# A nanobody against a colicin D immunity protein domain

The target, an Actinomycetes protein containing a colicin D immunity protein domain: MPENTGVGRQIAALRSFVAGSITGAELESVWFAGRRLAMAQGERVRQPFERMLDDVFFILEDEYCGDPALRGPEDLSDGAMQVRLESELDRLAALDGPP

The starting nanobody: QVQLVESGGGLVQAGDSLRLSCAASGRYANPKKAGWFRQALGKEREFVAVIRKDGSTTYYTDSVKGRFTISRDNAKNTVYLQMNSLKPEDTAVYYCARVPARFSPNTLDPSLIDYWGQGTQVTVSS

Modelled complex:
Amino acid sequence: MPENTGVGRQIAALRSFVAGSITGAELESVWFAGRRLAMAQGERVRQPFERMLDDVFFILEDEYCGDPALRGPEDLSDGAMQVRLESELDRLAALDGPP
Amino acid sequence: QVQLVESGGGLVQAGDSLRLSCAASGRYANPKKAGWFRQALGKEREFVAVIRKDGSTTYYTDSVKGRFTISRDNAKNTVYLQMNSLKPEDTAVYYCARVPARFSPNTLDPSLIDYWGQGTQVTVSS
């Protein structure tokens, strides 16, 4: 996806977080803003990309809290979350092609 | 990816009790936070109660405190709302929802909820 699309920003945020370039709170802020932009712009992507974005949505909603001060014992650590999201990015890359 | 189905609504008299159930199915059926909202005729949908996955943290809107109890059974992917001492002002369609982990109960805004059940009607006659 082009970098200035909502989906493009979502993918870039995932990559930056996995690389350790942004915090979990920054990931959440940028990723959900990108989701809102994609919805507002009517962005459409191929089913494998849509499925990955849905999976990431639920991982963020259910398994992670980017603010360590609000994080509970059942939430993934930053390191575990990086591994979890890297796995999602790797599966998408294996499918080849644009969103 | 997730389907929510409420049940247990009905017509009752003031002072009666009802227990609502919300059965979740699909890949993400066991959310970190789940909650109940309600919508009376001609009104906006409003927060009622929320519970965390571990069952240890609950929050209620002031008008139901002491009368309603939210609970969950994670093995059955089901969330409950026990409603005691029902009043006519409790009349509404009750919806269960997946509540985002990143928000506190003080910031629960229905417009941020992505997944709702179909709703179950509760009618309390005087």
């Amino acid at each position: 996806m082009p970098e200035n699309t909502g989906v493009g920003r979502q993918i870039a945020a995932l990559r930056s977080f996995v690389a350790g370039s942004i915090t979990g709170a920054e990931l959440e802020s940028v990723w959900f803003a990108g989701r809102r932009l994609a919805m507002a712009q009517g962005e459409r992507v191929r089913q494998p990309f849509e499925r990955m974005l849905d999976d990431v949505f639920f991982i963020l909603e259910d398994e992670y809290c980017g603010d360590p001060a609000l994080r509970g014992p059942e939430d993934l650590s930053d390191g575990a979350m990086q591994v979890r999201l890297e796995s999602e990015l790797d599966r998408l890359a294996a499918l080849d092609g644009p969103p | 990816q997730v389907q929510l189905v409420e049940s247990g609504g009905g017509l009752v008299q003031a002072g009666d009790s009802l227990r609502l159930s919300c059965a979740a199915s699909g890949r993400y059926a066991n959310p970190k936070k789940a909650g109940w909202f309600r919508q009376a005729l001609g009104k906006e949908r409003e927060f009622v109660a929320v519970i965390r996955k571990d069952g240890s943290t609950t929050y209620y809107t002031d008008s139901v405190k002491g009368r309603f109890t939210i609970s969950r059974d994670n093995a059955k992917n089901t969330v409950y709302l026990q409603m005691n001492s029902l009043k006519p002002e409790d009349t509404a369609v009750y919806y269960c929802a997946r509540v985002p982990a990143r928000f506190s109960p003080n910031t629960l805004d229905p417009s941020l909820i992505d997944y709702w059940g179909q709703g179950t009607q509760v009618t309390v006659s005087s």

The target's site was largely helical, with exposed F57 and F58 amid acidic D54, D55, E61 and D62. Nearby lay F32, basic R35 and R36, and a loop carrying D75. Binder CDR1 faced D55, F58 and D75, while CDR3 reached across both F57 and F58 to R35 and E61.

Every structure and binding outcome here was predicted by computer, not measured. Numbering is sequential along each chain rather than by an antibody scheme. Edits always refer to the binder, and each candidate was compared with the template, the best design so far, initially the starting nanobody.

## 1. R98I/A101K

R98I/A101K was predicted to bind much more weakly. In CDR3, R98 had packed against target F58 and formed a salt bridge with D62, while A101 shared a backbone hydrogen bond with target E61. The candidate had no reliable pose, but isoleucine cannot form that bridge, and lysine may have crowded the backbone contact.

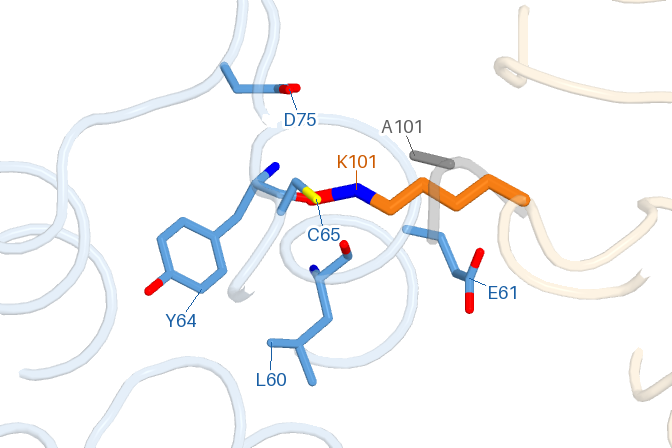
A101K near target E61, Y64 and C65, with the old side chain gray, the new one orange and target residues blue. Throughout, dashed lines are the polar contacts of just the one model drawn; some don't hold up in repeat predictions, and the text doesn't count them.

## 2. Y28L/L112E

Predicted binding was essentially unchanged by Y28L/L112E, and the template stayed. In CDR1, leucine kept tyrosine's contact with target F58 but lost its hydrogen bond to D55. In CDR3, E112 bridged to target R36, where leucine had made no lasting contact. Gains and losses may have cancelled.

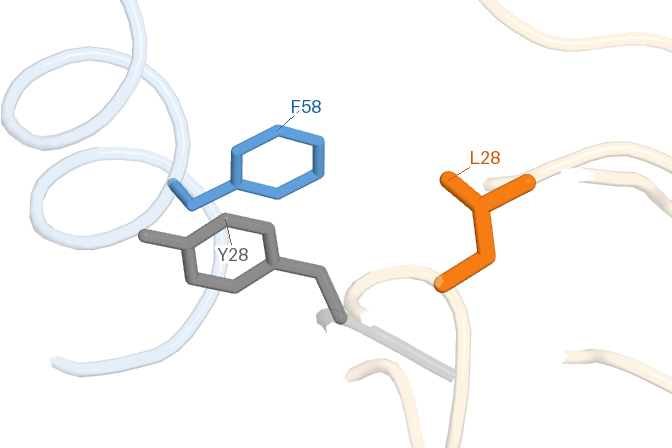
Y28L beside target F58, with the old binder superimposed on the new pose.

## 3. Y28Q/D114G

With Y28Q/D114G, the candidate was predicted to bind more weakly. Its placement was uncertain. Glutamine offers target F58 less hydrophobic surface than tyrosine, and glycine removed the CDR3 side chain that had paired with target R35 and touched F57. Either loss could have mattered.

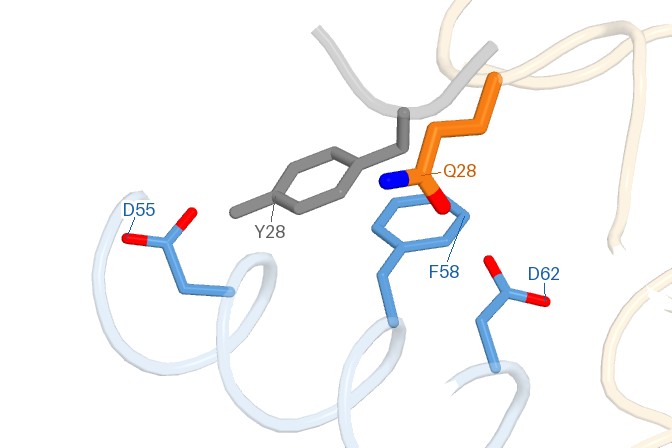
Y28Q near target D55, F58 and D62.

## 4. R27K/P100R

R27K/P100R was predicted to bind more weakly, with no dependable pose. CDR1's R27 had bridged to target D55, and P100 had rested against target E61. Lysine keeps the charge but offers fewer hydrogen bonds, while replacing proline may have loosened CDR3 and brought a positive charge near target R35 and R36.

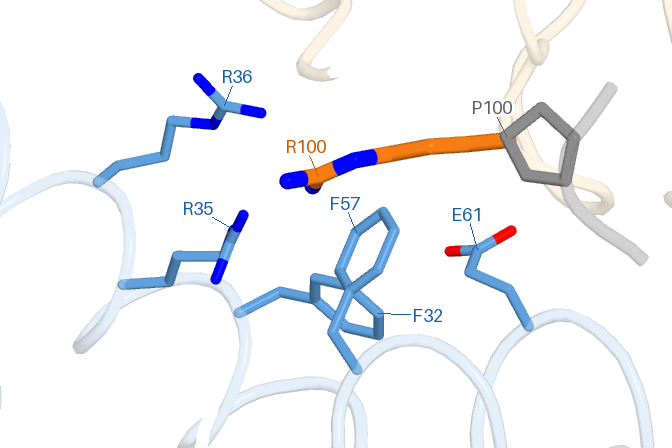
P100R near target R35, R36, F57 and E61.

## 5. R27K/Y28W/P31R/R102L

Much weaker binding was predicted for R27K/Y28W/P31R/R102L. CDR3's R102 had both lain against target F32 and paired with E61, and leucine could supply only the packing. The other edits reshaped CDR1 near target D55, F58 and D62. Without a trustworthy pose, the cause remained open.

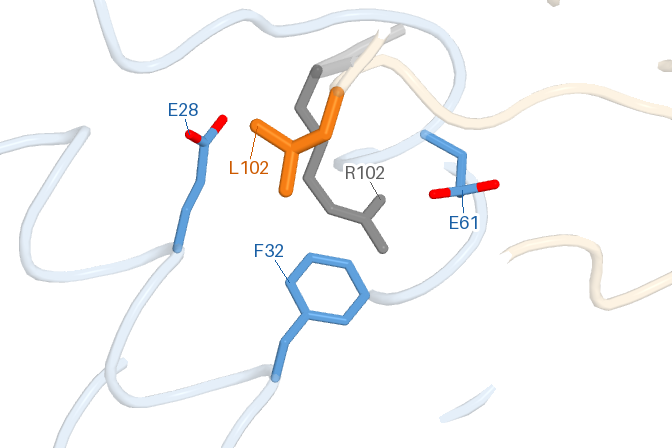
R102L near target E28, F32 and E61, with the candidate superimposed on the template's pose.

## 6. R27S/P31V/R52G/R102F

R27S/P31V/R52G/R102F was also predicted to bind far more weakly, and its pose was unresolved. Binder P31 and R52 had only grazed the target, so losing the charges that paired with target D55 and E61 was the likelier explanation. Phenylalanine might pack against target F32, but cannot form a salt bridge.

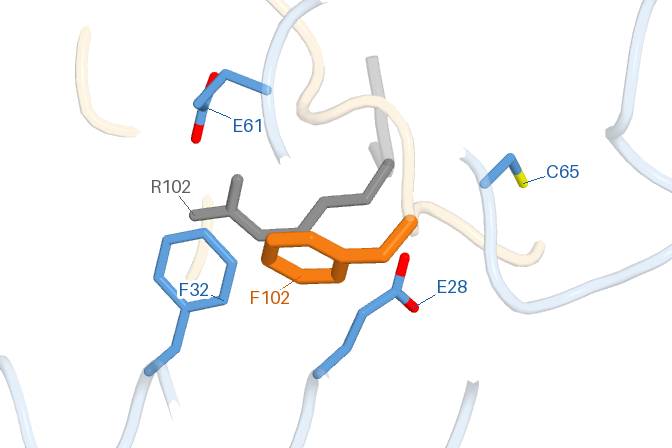
R102F near target E28, F32 and E61.

## 7. P100T/R102K

The P100T/R102K candidate was predicted to bind more weakly. Both positions had contacted target E61, but the new contacts could not be established. Threonine lacks proline's backbone constraint, and lysine lacks the flat guanidinium group that suits packing against an aromatic ring such as target F32.

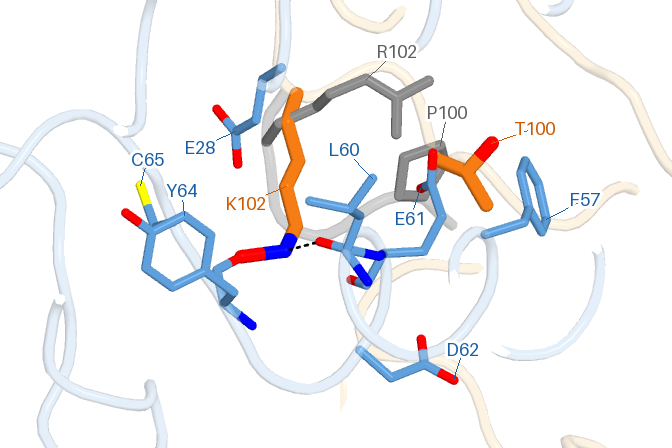
R102K and P100T near target E28, F57 and E61.

## 8. Y28N/R98Y/R102Y/D114E

Y28N/R98Y/R102Y/D114E was predicted to bind much more weakly and found no convincing pose. The tyrosines removed the positive partners of target D62 and E61. Asparagine also offered less surface to target F58, and glutamate lengthened the side chain facing target R35.

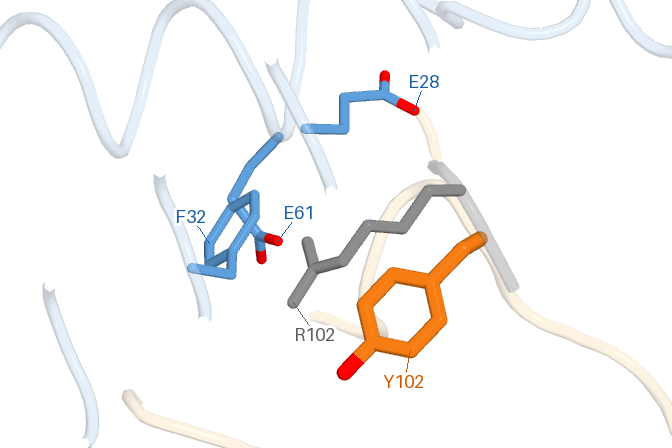
R102Y near target E28, F32 and E61, with the candidate overlaid on the template's pose.

## 9. K33R/R52E/S104R/L112E

K33R/R52E/S104R/L112E was predicted to bind much more tightly and became the template. At the edges of the interface, R104 now lay against target L70 and E112 paired with target R36. Neither R33 in CDR1 nor E52 in CDR2 made a steady contact.

Unedited residues gained too: K32 hydrogen-bonded to the backbone of target Y64, R98 added a bridge to target E61, and R102 reached target E28. Like-charge encounters of binder R27 with target R51, and binder D54 with target E74, disappeared. The interface seemed to have settled as a whole, and no single edit could be credited, especially as L112E had also appeared in the neutral candidate 2.

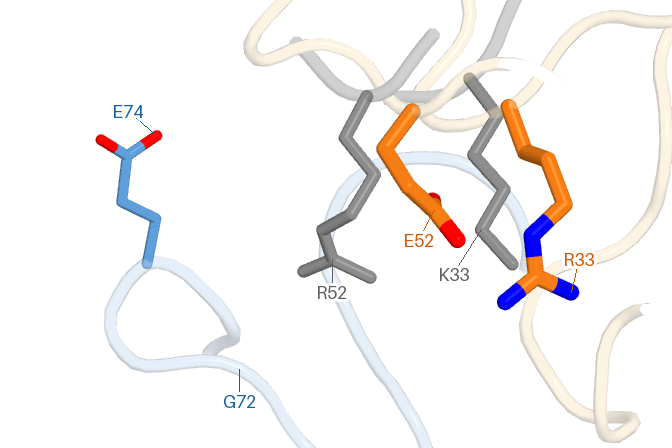
R52E and K33R, shown with target G72 and E74.

## 10. R102K/R104S

For R102K/R104S, the prediction was far weaker binding. K102 merely brushed target E28, giving up arginine's packing on F32 and bridge to E61. S104 lost target L70, and binder R98 also lost its bridge to E61. Positive charge alone apparently did not suffice at 102, although the reversion at 104 may have contributed.

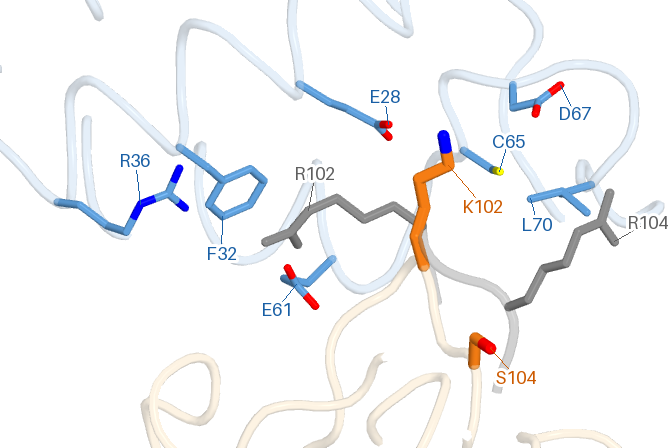
R102K and R104S near target E28, F32, E61 and L70.

## 11. Y28L/N106D

Y28L/N106D was predicted to bind more tightly, and both edits were carried forward. Leucine again kept target F58 and gave up the hydrogen bond to D55, while binder R27 gained packing on F58. CDR3 position 106 had no steady contact before or after. Binder V2 lost its packing on target F58, R104 its packing on L70, and E112 its salt bridge to R36, so the contacts did not readily explain the gain.

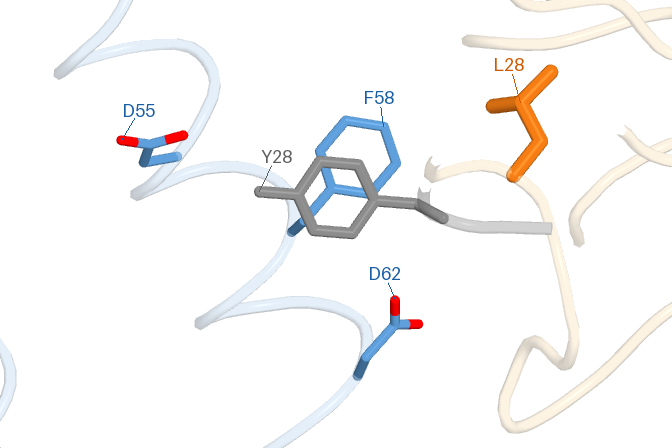
Y28L near target D55, F58 and D62.

## 12. R27G/L28T/R98K/R102L

R27G/L28T/R98K/R102L was predicted to bind much more weakly, with no settled pose. Glycine removed the side chain bridging target D54 and D55, and leucine removed one partner of target E61. Threonine and lysine altered two further contacts with target F58. The loss could have arisen at any of these points.

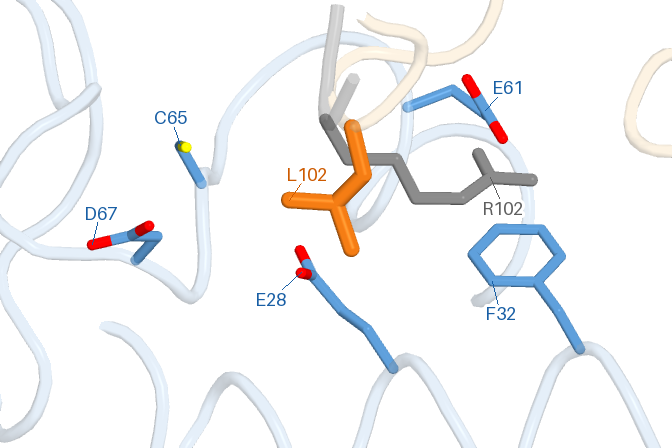
R102L near target E28, F32 and E61.

## 13. L28H/S56D/A101R/E112L

Predicted binding was far weaker with L28H/S56D/A101R/E112L. H28 still packed against target F58, D56 in CDR2 made no steady contact, and R101 gained a bridge to target D75. However, L112 lost the backbone hydrogen bond that E112 had made to target R36. Binder D114 lost its R36 bridge, K32 lost target Y64, and R27 left target F58 and neared R51. The new bridge seemingly could not offset this wider rearrangement.

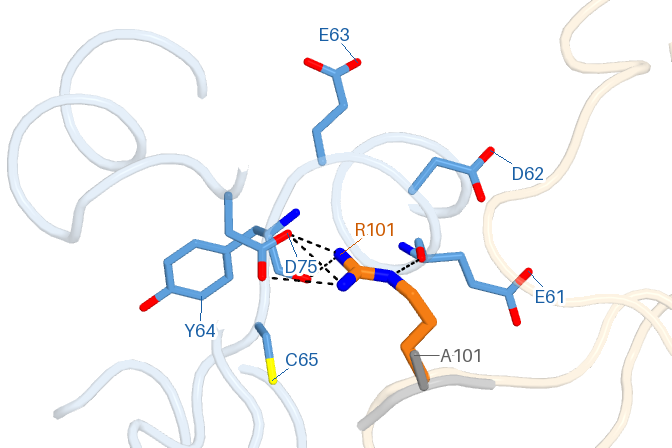
A101R near target E61, Y64 and D75.

## 14. R27K/R98D/E112D/Y115V

R27K/R98D/E112D/Y115V was predicted to bind much more weakly, and could not be placed reliably. Aspartate at 98 would probably repel target E61 and D62, arginine's former partners. Valine removed the CDR3 ring spanning target F57 and F58. The edits at 27 and 112 kept their charges but shortened their reach.

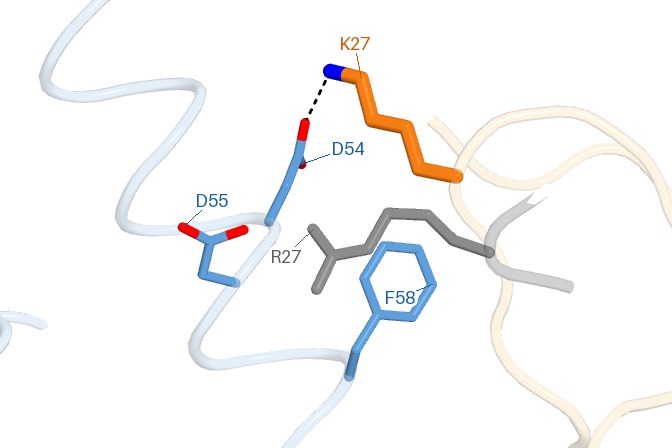
R27K near target D54, D55 and F58.

## 15. I113F/Y115G

The two CDR3 edits I113F/Y115G were predicted to weaken binding greatly. The pose was doubtful. I113 had scarcely touched target R36, whereas Y115 had covered target F57 and F58. Losing that ring was the more plausible cause, though the bulkier F113 could have disturbed the loop.

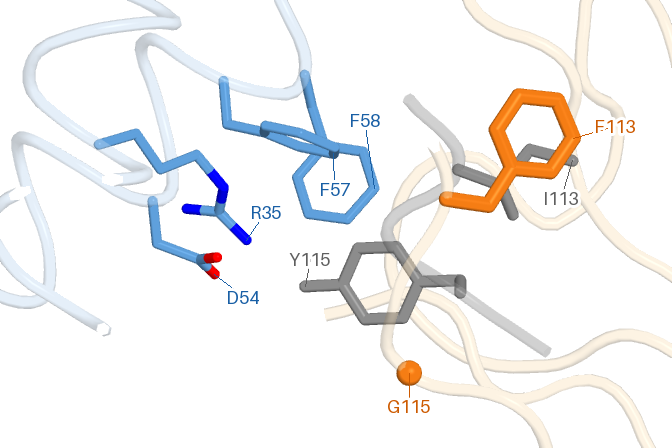
Y115G and I113F near target R35, F57 and F58, with the candidate superimposed on the template's pose.

## 16. P100V/R104N/S111A/D114E

P100V/R104N/S111A/D114E was predicted to bind far more weakly. V100, like proline, only skimmed target E61, while N104 and A111 lost faint contacts with target L70 and R36. E114 kept target R35 and F57 but no longer bridged to R36. Binder R102 lost its bridge to target E61 and E112 its hydrogen bond to R36, suggesting that CDR3 had shifted.

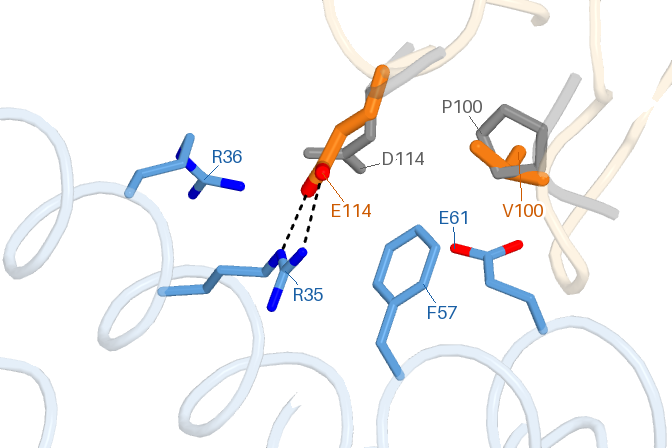
D114E and P100V near target R35, R36, F57 and E61.

## The resulting design

Candidate 11 was the best overall. Carrying Y28L/K33R/R52E/S104R/N106D/L112E, it had a confidently modelled interface and was predicted to bind much more tightly than the starting nanobody.

Its sequence: QVQLVESGGGLVQAGDSLRLSCAASGRLANPKRAGWFRQALGKEREFVAVIEKDGSTTYYTDSVKGRFTISRDNAKNTVYLQMNSLKPEDTAVYYCARVPARFRPDTLDPSEIDYWGQGTQVTVSS

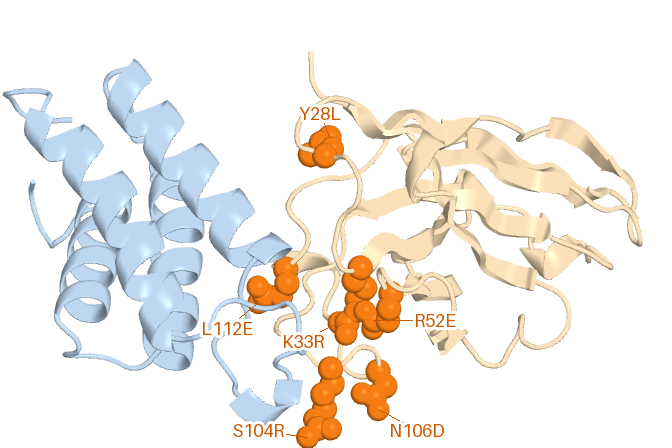
The final complex, with the target pale blue, the binder pale orange and side chains that differ from the start as orange spheres.

## What the target wants from a binder

The predictions favored covering target F57 and F58 while matching the charges around them. On the binder, this meant an aromatic Y115 across both rings and a hydrophobic residue at 28, where leucine served without tyrosine's hydroxyl.

Arginines suited the acidic patches because they could both pair and pack: R27 with target D54, D55 and F58; R98 with target E61, D62 and F58; and R102 with target E61, E28 and F32. Binder K32 anchored target D75 and the Y64 backbone. Opposite target R35 and R36, the favored arrangement was a short acidic D114, with E112 nearby.

The predictions argued against replacing those arginines, even with lysine, removing the Y115 ring, lengthening or removing D114, substituting P100 or enlarging A101. Since edits always came in groups, these preferences remain inferences. The gains came from keeping the charged and aromatic core while varying the residues around it.